Side-chain changes at an antibody interface with a blue copper domain

The surface covered by the binder was a patch of loops and neighbouring strands on a blue (type 1) copper domain-containing protein from Myxococcota. It mixed aromatic rings, histidines and acidic side chains with exposed backbone. The binder was an antibody Fv made of a heavy chain (HC) and a light chain (LC), with residues numbered sequentially along each chain. All structures and binding effects described here came from computation rather than measurement.

Target sequence: MRLPLALSVLLATTACGGDDGGGTAVDAPSSTVARVQCGGATIAGTVTAPGFAFTPMATTISVGQVVQFMMPATHNAISDEGLFTADFNATVCYRFDAARTYPFHCGPHGFTGTIVVQ

Starting design: VH: EVQLVESGGGLVQPGGSLRLSCAASGYTFSDYTIHWVRQAPGKGLEWIGGIFPRNGRTIFSPKFKGRFTISADTSKNTAYLQMNSLRAEDTAVYYCARMKEPMAFDYWGQGTLVTVSS VL: DIQMTQSPSSLSASVGDRVTITCRASSSSIYNYLHWYQQKPGKAPKLLIYSTSSLQSGVPSRFSGSRSGTDFTLTISSLQPEDFATYYCQQGYDYRTGYTFGQGTKVEIK

This is the structural model for those sequences.
């Protein structure tokens, strides 16, 4: 399993949205989404992709809860803002510490999903 | 039966523009990405980019981003390749292809020839 | 980008021969996302093998694929006259720098 190393804040990180799967600490500091070990975590939602769609398409959780991404060989999950990734064939977990919506997509195929943190 | 049919190729002068079409049938168009791949005479295959028709999201080889754009019209089951600022080295047969999981191209059109010559 | 280097560039073989074609990836990070295509003159490529070793529907079982490290192999167990073609490998993992194809291997019937 590999995480993108592009967690760095884009230098044009002000209100400008950038096209990269790696610019994470732009306007959403990396402290708001944290990679955690899936073992020992209480999983509040699980995202899969059995077809050309994320299941569920929207995952609603509370601040501080953990989402597990279980990606098949055929799809990955890439944060639109560069804040998290789940590679092909990976199971990874992230804790979301800010109340907002986090959009993501499959890199090769473009279908979208959201983590809705309330 | 899955079919892809390219059209719109022809002779164009350097610096010109051309739009290619890829008409798809025999499957649910909005469920699969459509990609453009070209082959210069006597040469190998080169991936250009692709589109997910359901939401219009594209991916591109960095080589072509900016000069070429890809779009789709789901009411016509058709994808398009807009090529601008054409150069002699853009002379090729242009194929459209449907992407199969995991990121292989399972159905191809028969191609359309673009010749860029003064 | 991830370079795919095929060998040999061409070969001649007789009907019935066992033929192997190798595709080397410049990075192990492509995992099993390696696919093989056959292209006959004047025709579009045809998918033969996907995910290293999975046979595409309608493809004869004499075709097979395997991997050792970054070396991927297409094997034709008993070459037939209709197998005269050029064969390409393609990595399907690194879409960010671009999906890439090998340069091709032309198989000629002696």
């Amino acid at each position: 399993m590999r995480l993108p190393l592009a967690l760095s804040v884009l230098l044009a990180t002000t209100a400008c949205g950038g096209d990269d799967g790696g610019g994470t600490a732009v306007d959403a500091p990396s402290s708001t989404v944290a990679r955690v070990q899936c073992g020992g975590a209480t999983i509040a939602g699980t995202v899969t992709a059995p077809g050309f769609a994320f299941t569920p398409m929207a995952t609603t959780i509370s601040v501080g809860q953990v989402v597990q991404f279980m990606m098949p060989a055929t799809h990955n999950a890439i944060s639109d803002e560069g804040l998290f990734t789940a590679d092909f064939n990976a199971t990874v977990c992230y804790r979301f510490d800010a109340a907002r919506t986090y959009p993501f997509h499959c890199g090769p195929h473009g279908f979208t999903g959201t983590i809705v943190v309330q | 039966e899955v079919q892809l049919v390219e059209s719109g190729g022809g002779l164009v002068q350097p610096g010109g523009s051309l739009r290619l079409s890829c008409a798809a049938s025999g499957y649910t168009f909005s469920d699969y990405t459509i990609h453009w791949v070209r082959q210069a005479p006597g040469k190998g295959l080169e991936w250009i980019g692709g589109i997910f028709p359901r939401n219009g999201r594209t991916i591109f080889s960095p080589k072509f981003k900016g000069r070429f754009t890809i779009s789709a019209d789901t009411s016509k089951n058709t994808a398009y390749l807009q090529m601008n600022s054409l150069r002699a080295e853009d002379t090729a047969v242009y194929y459209c292809a449907r992407m199969k999981e995991p990121m292989a191209f399972d159905y191809w059109g028969q191609g359309t020839l673009v010749t860029v010559s003064s | 980008d991830i370079q795919m280097t095929q060998s040999p560039s061409s070969l001649s073989a007789s009907v019935g021969d066992r033929v192997t074609i190798t595709c080397r990836a410049s990075s192990s990070s492509i995992y099993n996302y390696l696919h093989w295509y056959q292209q006959k003159p004047g025709k579009a490529p045809k998918l033969l093998i996907y995910s290293t070793s999975s046979l595409q529907s309608g493809v004869p079982s004499r075709f097979s694929g395997s991997r050792s490290g970054t070396d991927f192999t297409l094997t034709i167990s008993s070459l037939q006259p209709e197998d005269f073609a050029t064969y390409y490998c393609q990595q399907g993992y690194d879409y960010r720098t671009g999906y890439t194809f090998g340069q091709g291997t032309k198989v000629e019937i002696k």

In the starting design, the HC loops lay against target F52, T74 and the stretch from P108 to F111, while the LC tyrosines reached target A73, N76, D87 and F88. Each round made one change to the running best and was compared with it.

The first round introduced HC P102F in CDR-H3, and predicted affinity rose. Proline had rested against target T74, whereas phenylalanine covered A73 as well. HC M99 came onto target P108 as HC I59 left it, and the HC K100 backbone formed a hydrogen bond to target H109. Releasing the proline constraint may have let the loop settle better. This design became the running best.

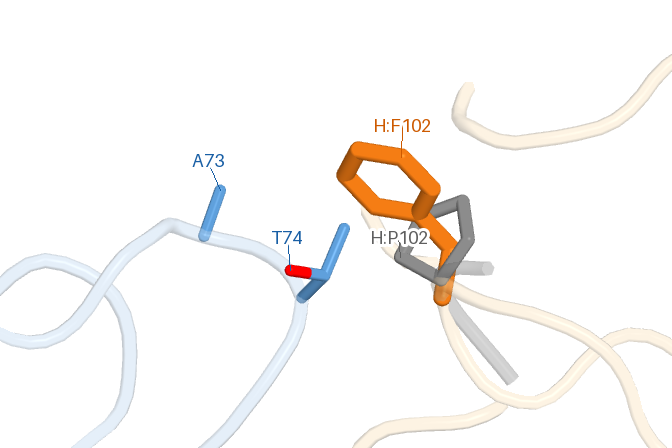
HC P102F beside target A73 and T74, with the old side chain gray, the new one orange and target residues blue. Dashes in these pictures mark polar contacts in a single prediction; only those that persist from model to model count as bonds in the text.

With LC Y93F in CDR-L3, the design was predicted to bind worse. The ring still lay against target F88, but the hydrogen bond to D87 disappeared with the hydroxyl, and LC Y33 stopped packing against target A73. The carboxylate probably needed its donor, and tyrosine stayed.

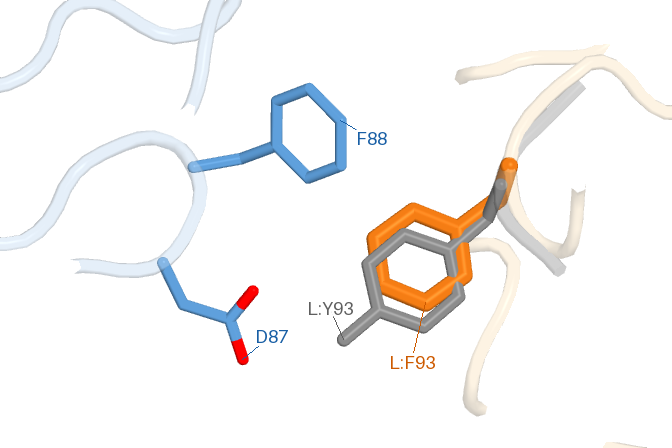
LC Y93F with target D87 and F88.

The next change, HC F102S, was predicted to improve binding. Serine gave up the packing against target A73 and only grazed T74, but the pose shifted. HC E101 now lay against target H75 and hydrogen-bonded to it, while its backbone bonded to H109. A small, flexible residue apparently let its neighbour engage the target, which seemed to outweigh the lost packing. Serine was carried forward.

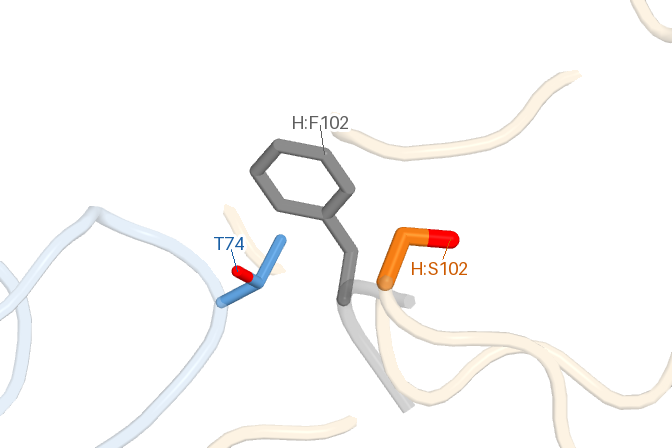
HC F102S near target T74, with the old binder laid onto the new pose.

HC D31S in CDR-H1 left predicted affinity about the same. Both side chains merely brushed target F52, so the charge seemed to matter little, and aspartate was retained.

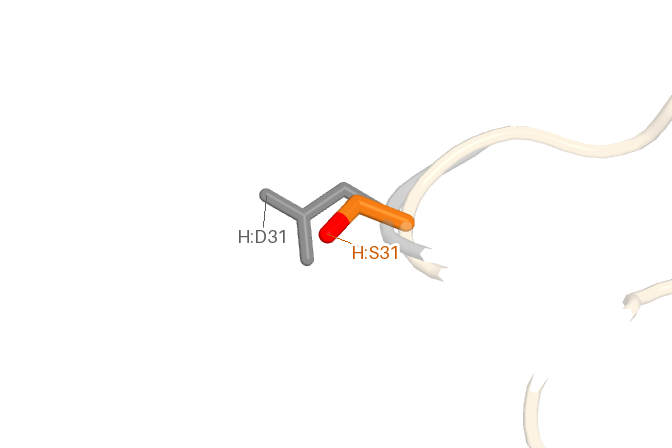
HC D31S, with no target residue close enough to be drawn.

Predicted affinity fell sharply with HC E101G in CDR-H3. Glutamate had fitted against target G51, F52, T74 and H75, with hydrogen bonds to H75, the G51 backbone and, through its own backbone, H109. Glycine made only glancing contact with target T74, F88 and P108 in a different pose. The glutamate appeared to anchor the loop, and it was kept.

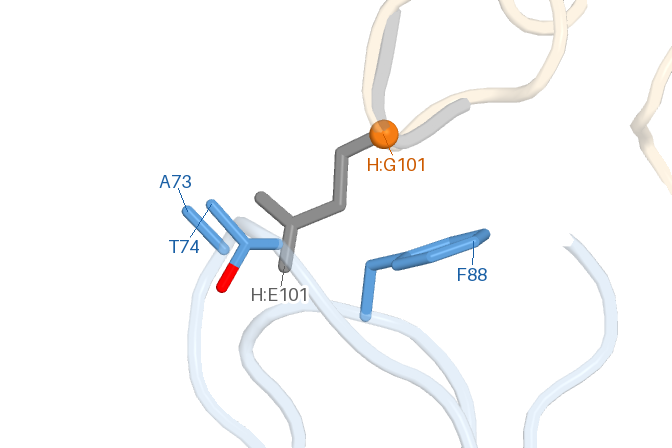
HC E101G with target A73, T74 and F88, the old binder laid onto the new pose.

The following round made HC F52L in CDR-H2, which was predicted to bind better. Phenylalanine had covered target H109, G110 and F111. Leucine held only G110 and F111, but HC I59 regained its contact with target P108. The smaller hydrophobic side chain may have let this loop sit more comfortably, and the variant became the running best.

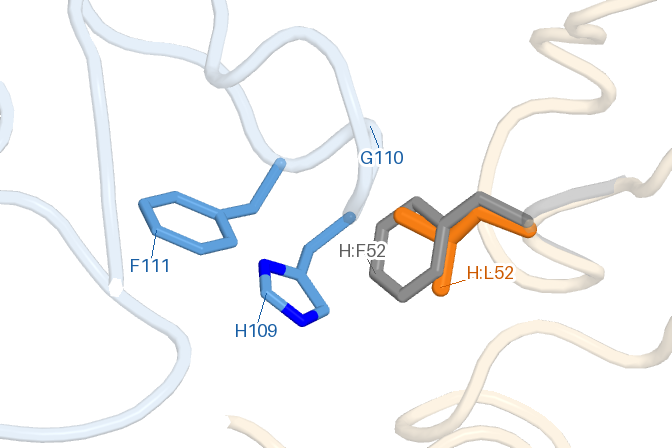
HC F52L with target H109, G110 and F111.

HC E101G was then tried on the leucine-containing design and was again predicted to impair binding severely. The hydrogen bonds to target G51, H75 and H109 vanished, and glycine skimmed A73, T74, F88 and P108 in another pose. The new CDR-H2 did not compensate, so the change was dropped.

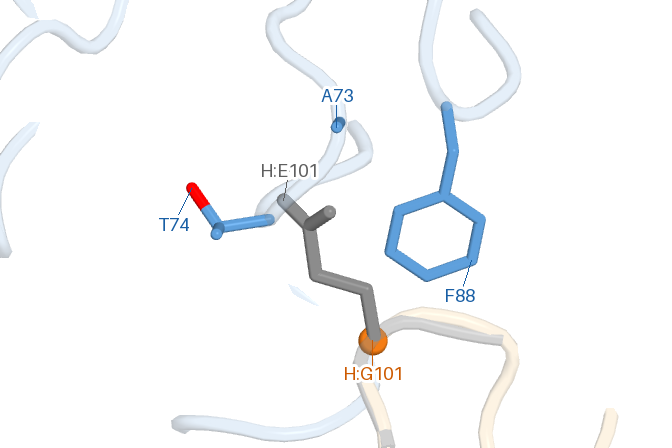
HC E101G near target A73, T74 and F88, with the old binder superposed on the new pose.

For HC E101K, predicted affinity was far lower. Lysine bonded to the backbone of target A73 and lay against F88 in an altered pose, with none of the glutamate's contacts. Taken with glycine, this suggested that a long side chain was not enough and that the site called for a hydrogen-bond acceptor. Glutamate remained.

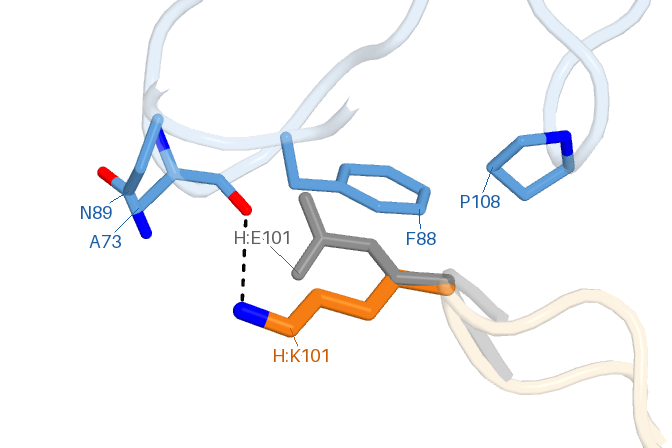
HC E101K with target A73, F88, N89 and P108, the old binder laid onto the new pose.

HC R57D in CDR-H2 was predicted to bind far worse. Arginine had formed a salt bridge with target D80, hydrogen-bonded to H105 and lain against H105 and G110. The aspartate variant could not be placed reliably on the target, so its contacts were unknown. Swapping a charge pair for likely repulsion was a plausible cause, and the change was discarded.

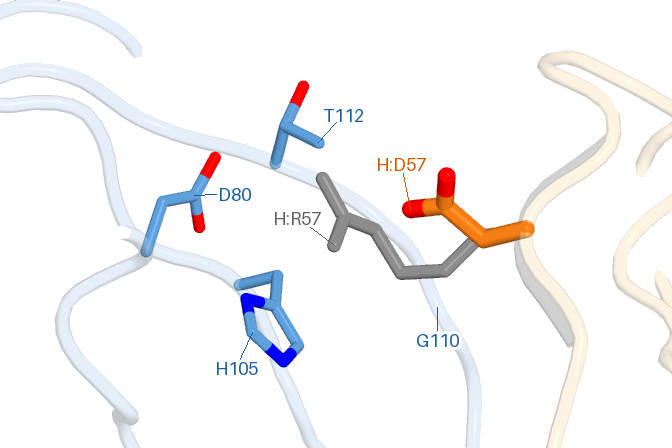
HC R57D with target D80, H105, G110 and T112, the variant laid onto the earlier design's pose.

With HC R57H, predicted affinity also fell steeply. The binder adopted a different pose in which histidine touched target G110 but engaged neither D80 nor H105. Being shorter and mostly neutral, histidine presumably lacked the reach and positive charge that aspartate had also failed to supply. Arginine stayed.

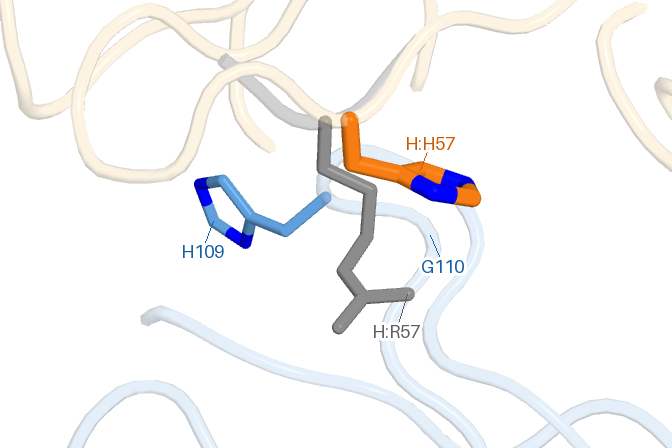
HC R57H with target H109 and G110, the old binder laid onto the new pose.

HC T33V in CDR-H1 made little difference to predicted binding. Valine, similar in shape to threonine, lay against target H109 in the same way, suggesting that the hydroxyl was dispensable. HC M99 gained contact with target H109 while HC I59 lost P108, and the running best stood.

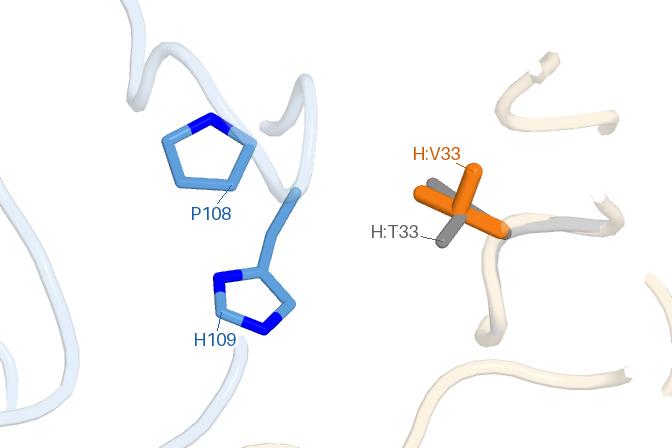
HC T33V with target P108 and H109, the old binder laid onto the new pose.

After HC K100L in CDR-H3, predicted affinity was essentially unchanged. This position bonded to target H109 through its backbone, which leucine did equally. HC E101 lost its bond to target G51 and HC M103 its contact with target T74, at no evident cost. Lysine was retained.

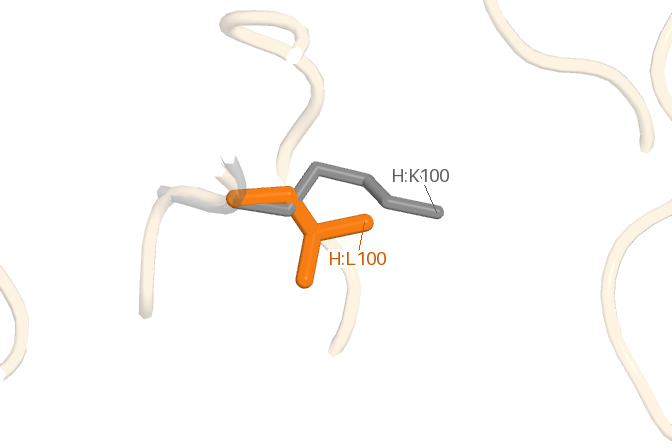
HC K100L, with no target residue near enough to be drawn.

The CDR-H1 change HC Y32F was predicted to bind about as well as the running best and was not adopted. Either ring rested against target F52. Unlike the hydroxyl of LC Y93, this one had no hydrogen bond to the target to lose.

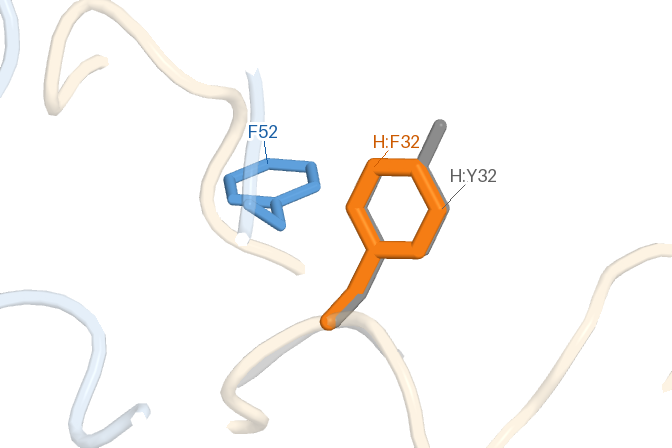
HC Y32F with target F52, the old binder laid onto the new pose.

HC M99Q in CDR-H3 was predicted to impair binding greatly. Methionine had packed against target P108, which glutamine scarcely reached in a different pose. A polar amide probably suited the nonpolar proline ring poorly and may also have unsettled the base of the loop. Methionine was kept.

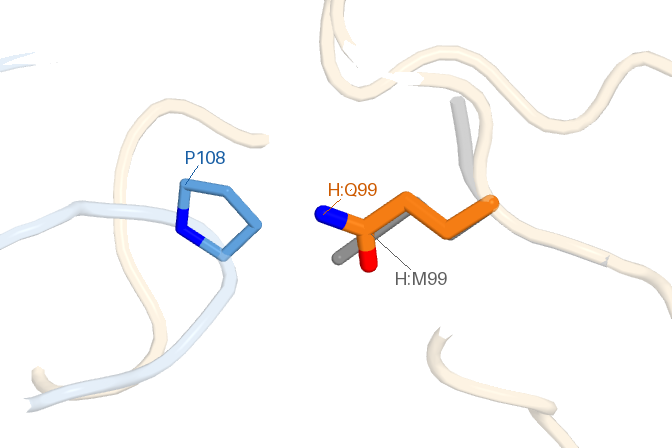
HC M99Q with target P108, the old binder laid onto the new pose.

Predicted affinity was lower with HC S102Y. Tyrosine restored the packing against target A73 and T74 seen with phenylalanine, but HC E101 lost its packing and hydrogen bond at target G51, and HC R57 its bond to target H105. A bulky ring again seemed to add local contact at the expense of other residues, so serine remained.

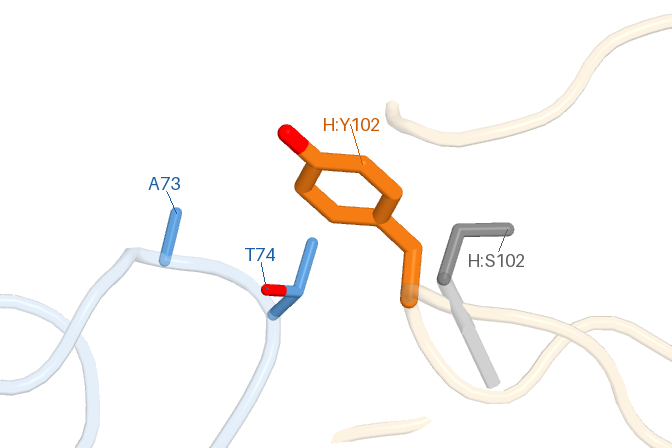
HC S102Y with target A73 and T74, the old binder laid onto the new pose.

HC P53T in CDR-H2 was predicted to bind worse and was set aside. Neither residue touched the target consistently. HC L52 gained contact with target H109 and HC R54 bonded to the backbone of target F52, while HC R57 lost its bond to target H105. These mixed shifts did not clearly explain the result, although proline may have helped hold the loop's shape.

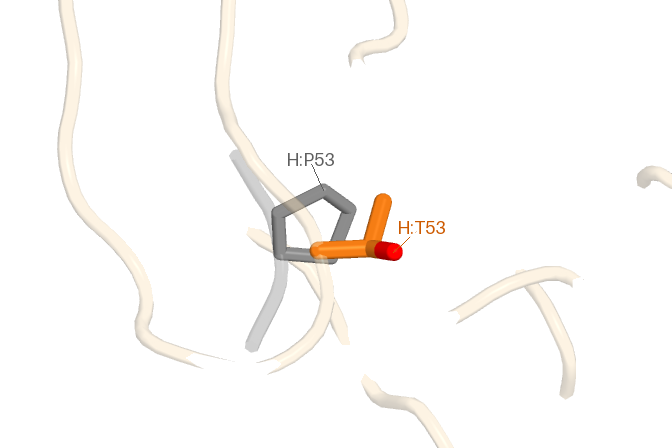
HC P53T, with no target residue close enough to be drawn.

HC D31S, repeated on the current running best, again left predicted affinity much as it was. Serine, like aspartate, only grazed target F52, and the change was not kept.

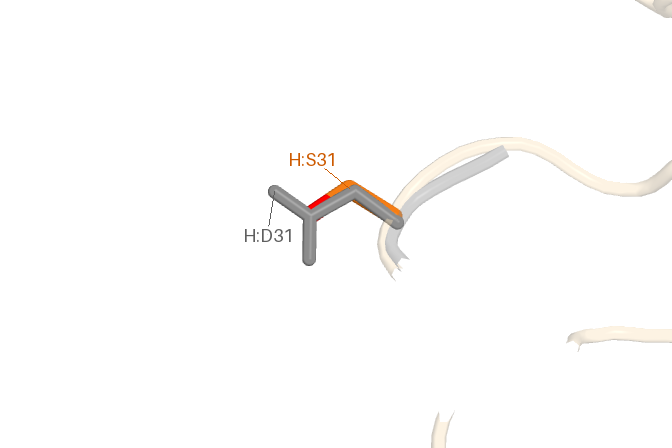
HC D31S, with no target residue within drawing range.

The best design overall carried HC F52L and HC P102S, the latter reached by way of phenylalanine. It was predicted to bind far better than the start, with a confidently modelled interface.

Final design: VH: EVQLVESGGGLVQPGGSLRLSCAASGYTFSDYTIHWVRQAPGKGLEWIGGILPRNGRTIFSPKFKGRFTISADTSKNTAYLQMNSLRAEDTAVYYCARMKESMAFDYWGQGTLVTVSS VL: DIQMTQSPSSLSASVGDRVTITCRASSSSIYNYLHWYQQKPGKAPKLLIYSTSSLQSGVPSRFSGSRSGTDFTLTISSLQPEDFATYYCQQGYDYRTGYTFGQGTKVEIK

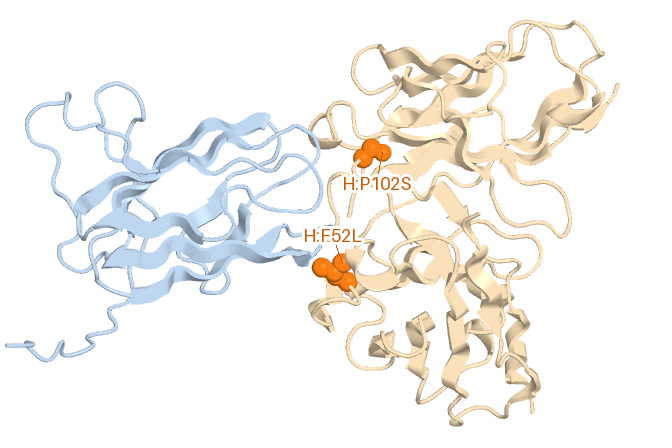
The whole final complex, with the target pale blue, the binder pale orange and side chains that differ from the start as orange spheres.

Against this target, the predictions favored a few well-matched polar anchors: glutamate at HC 101 for target G51 and H75, arginine at HC 57 for target D80 and H105, and tyrosine at LC 93 for target D87. Between them they favored nonpolar packing of moderate size, with methionine at HC 99 against target P108 and leucine at HC 52 against target G110 and F111. Small serine at HC 102 and proline at HC 53 appeared to support these contacts indirectly, while HC 31, 32, 33 and 100 tolerated the substitutions tried. The changes to avoid were removing or reversing the anchoring charges, stripping the LC Y93 hydroxyl, making HC 99 polar, and putting an aromatic ring in place of HC L52 or S102 for the sake of extra contact.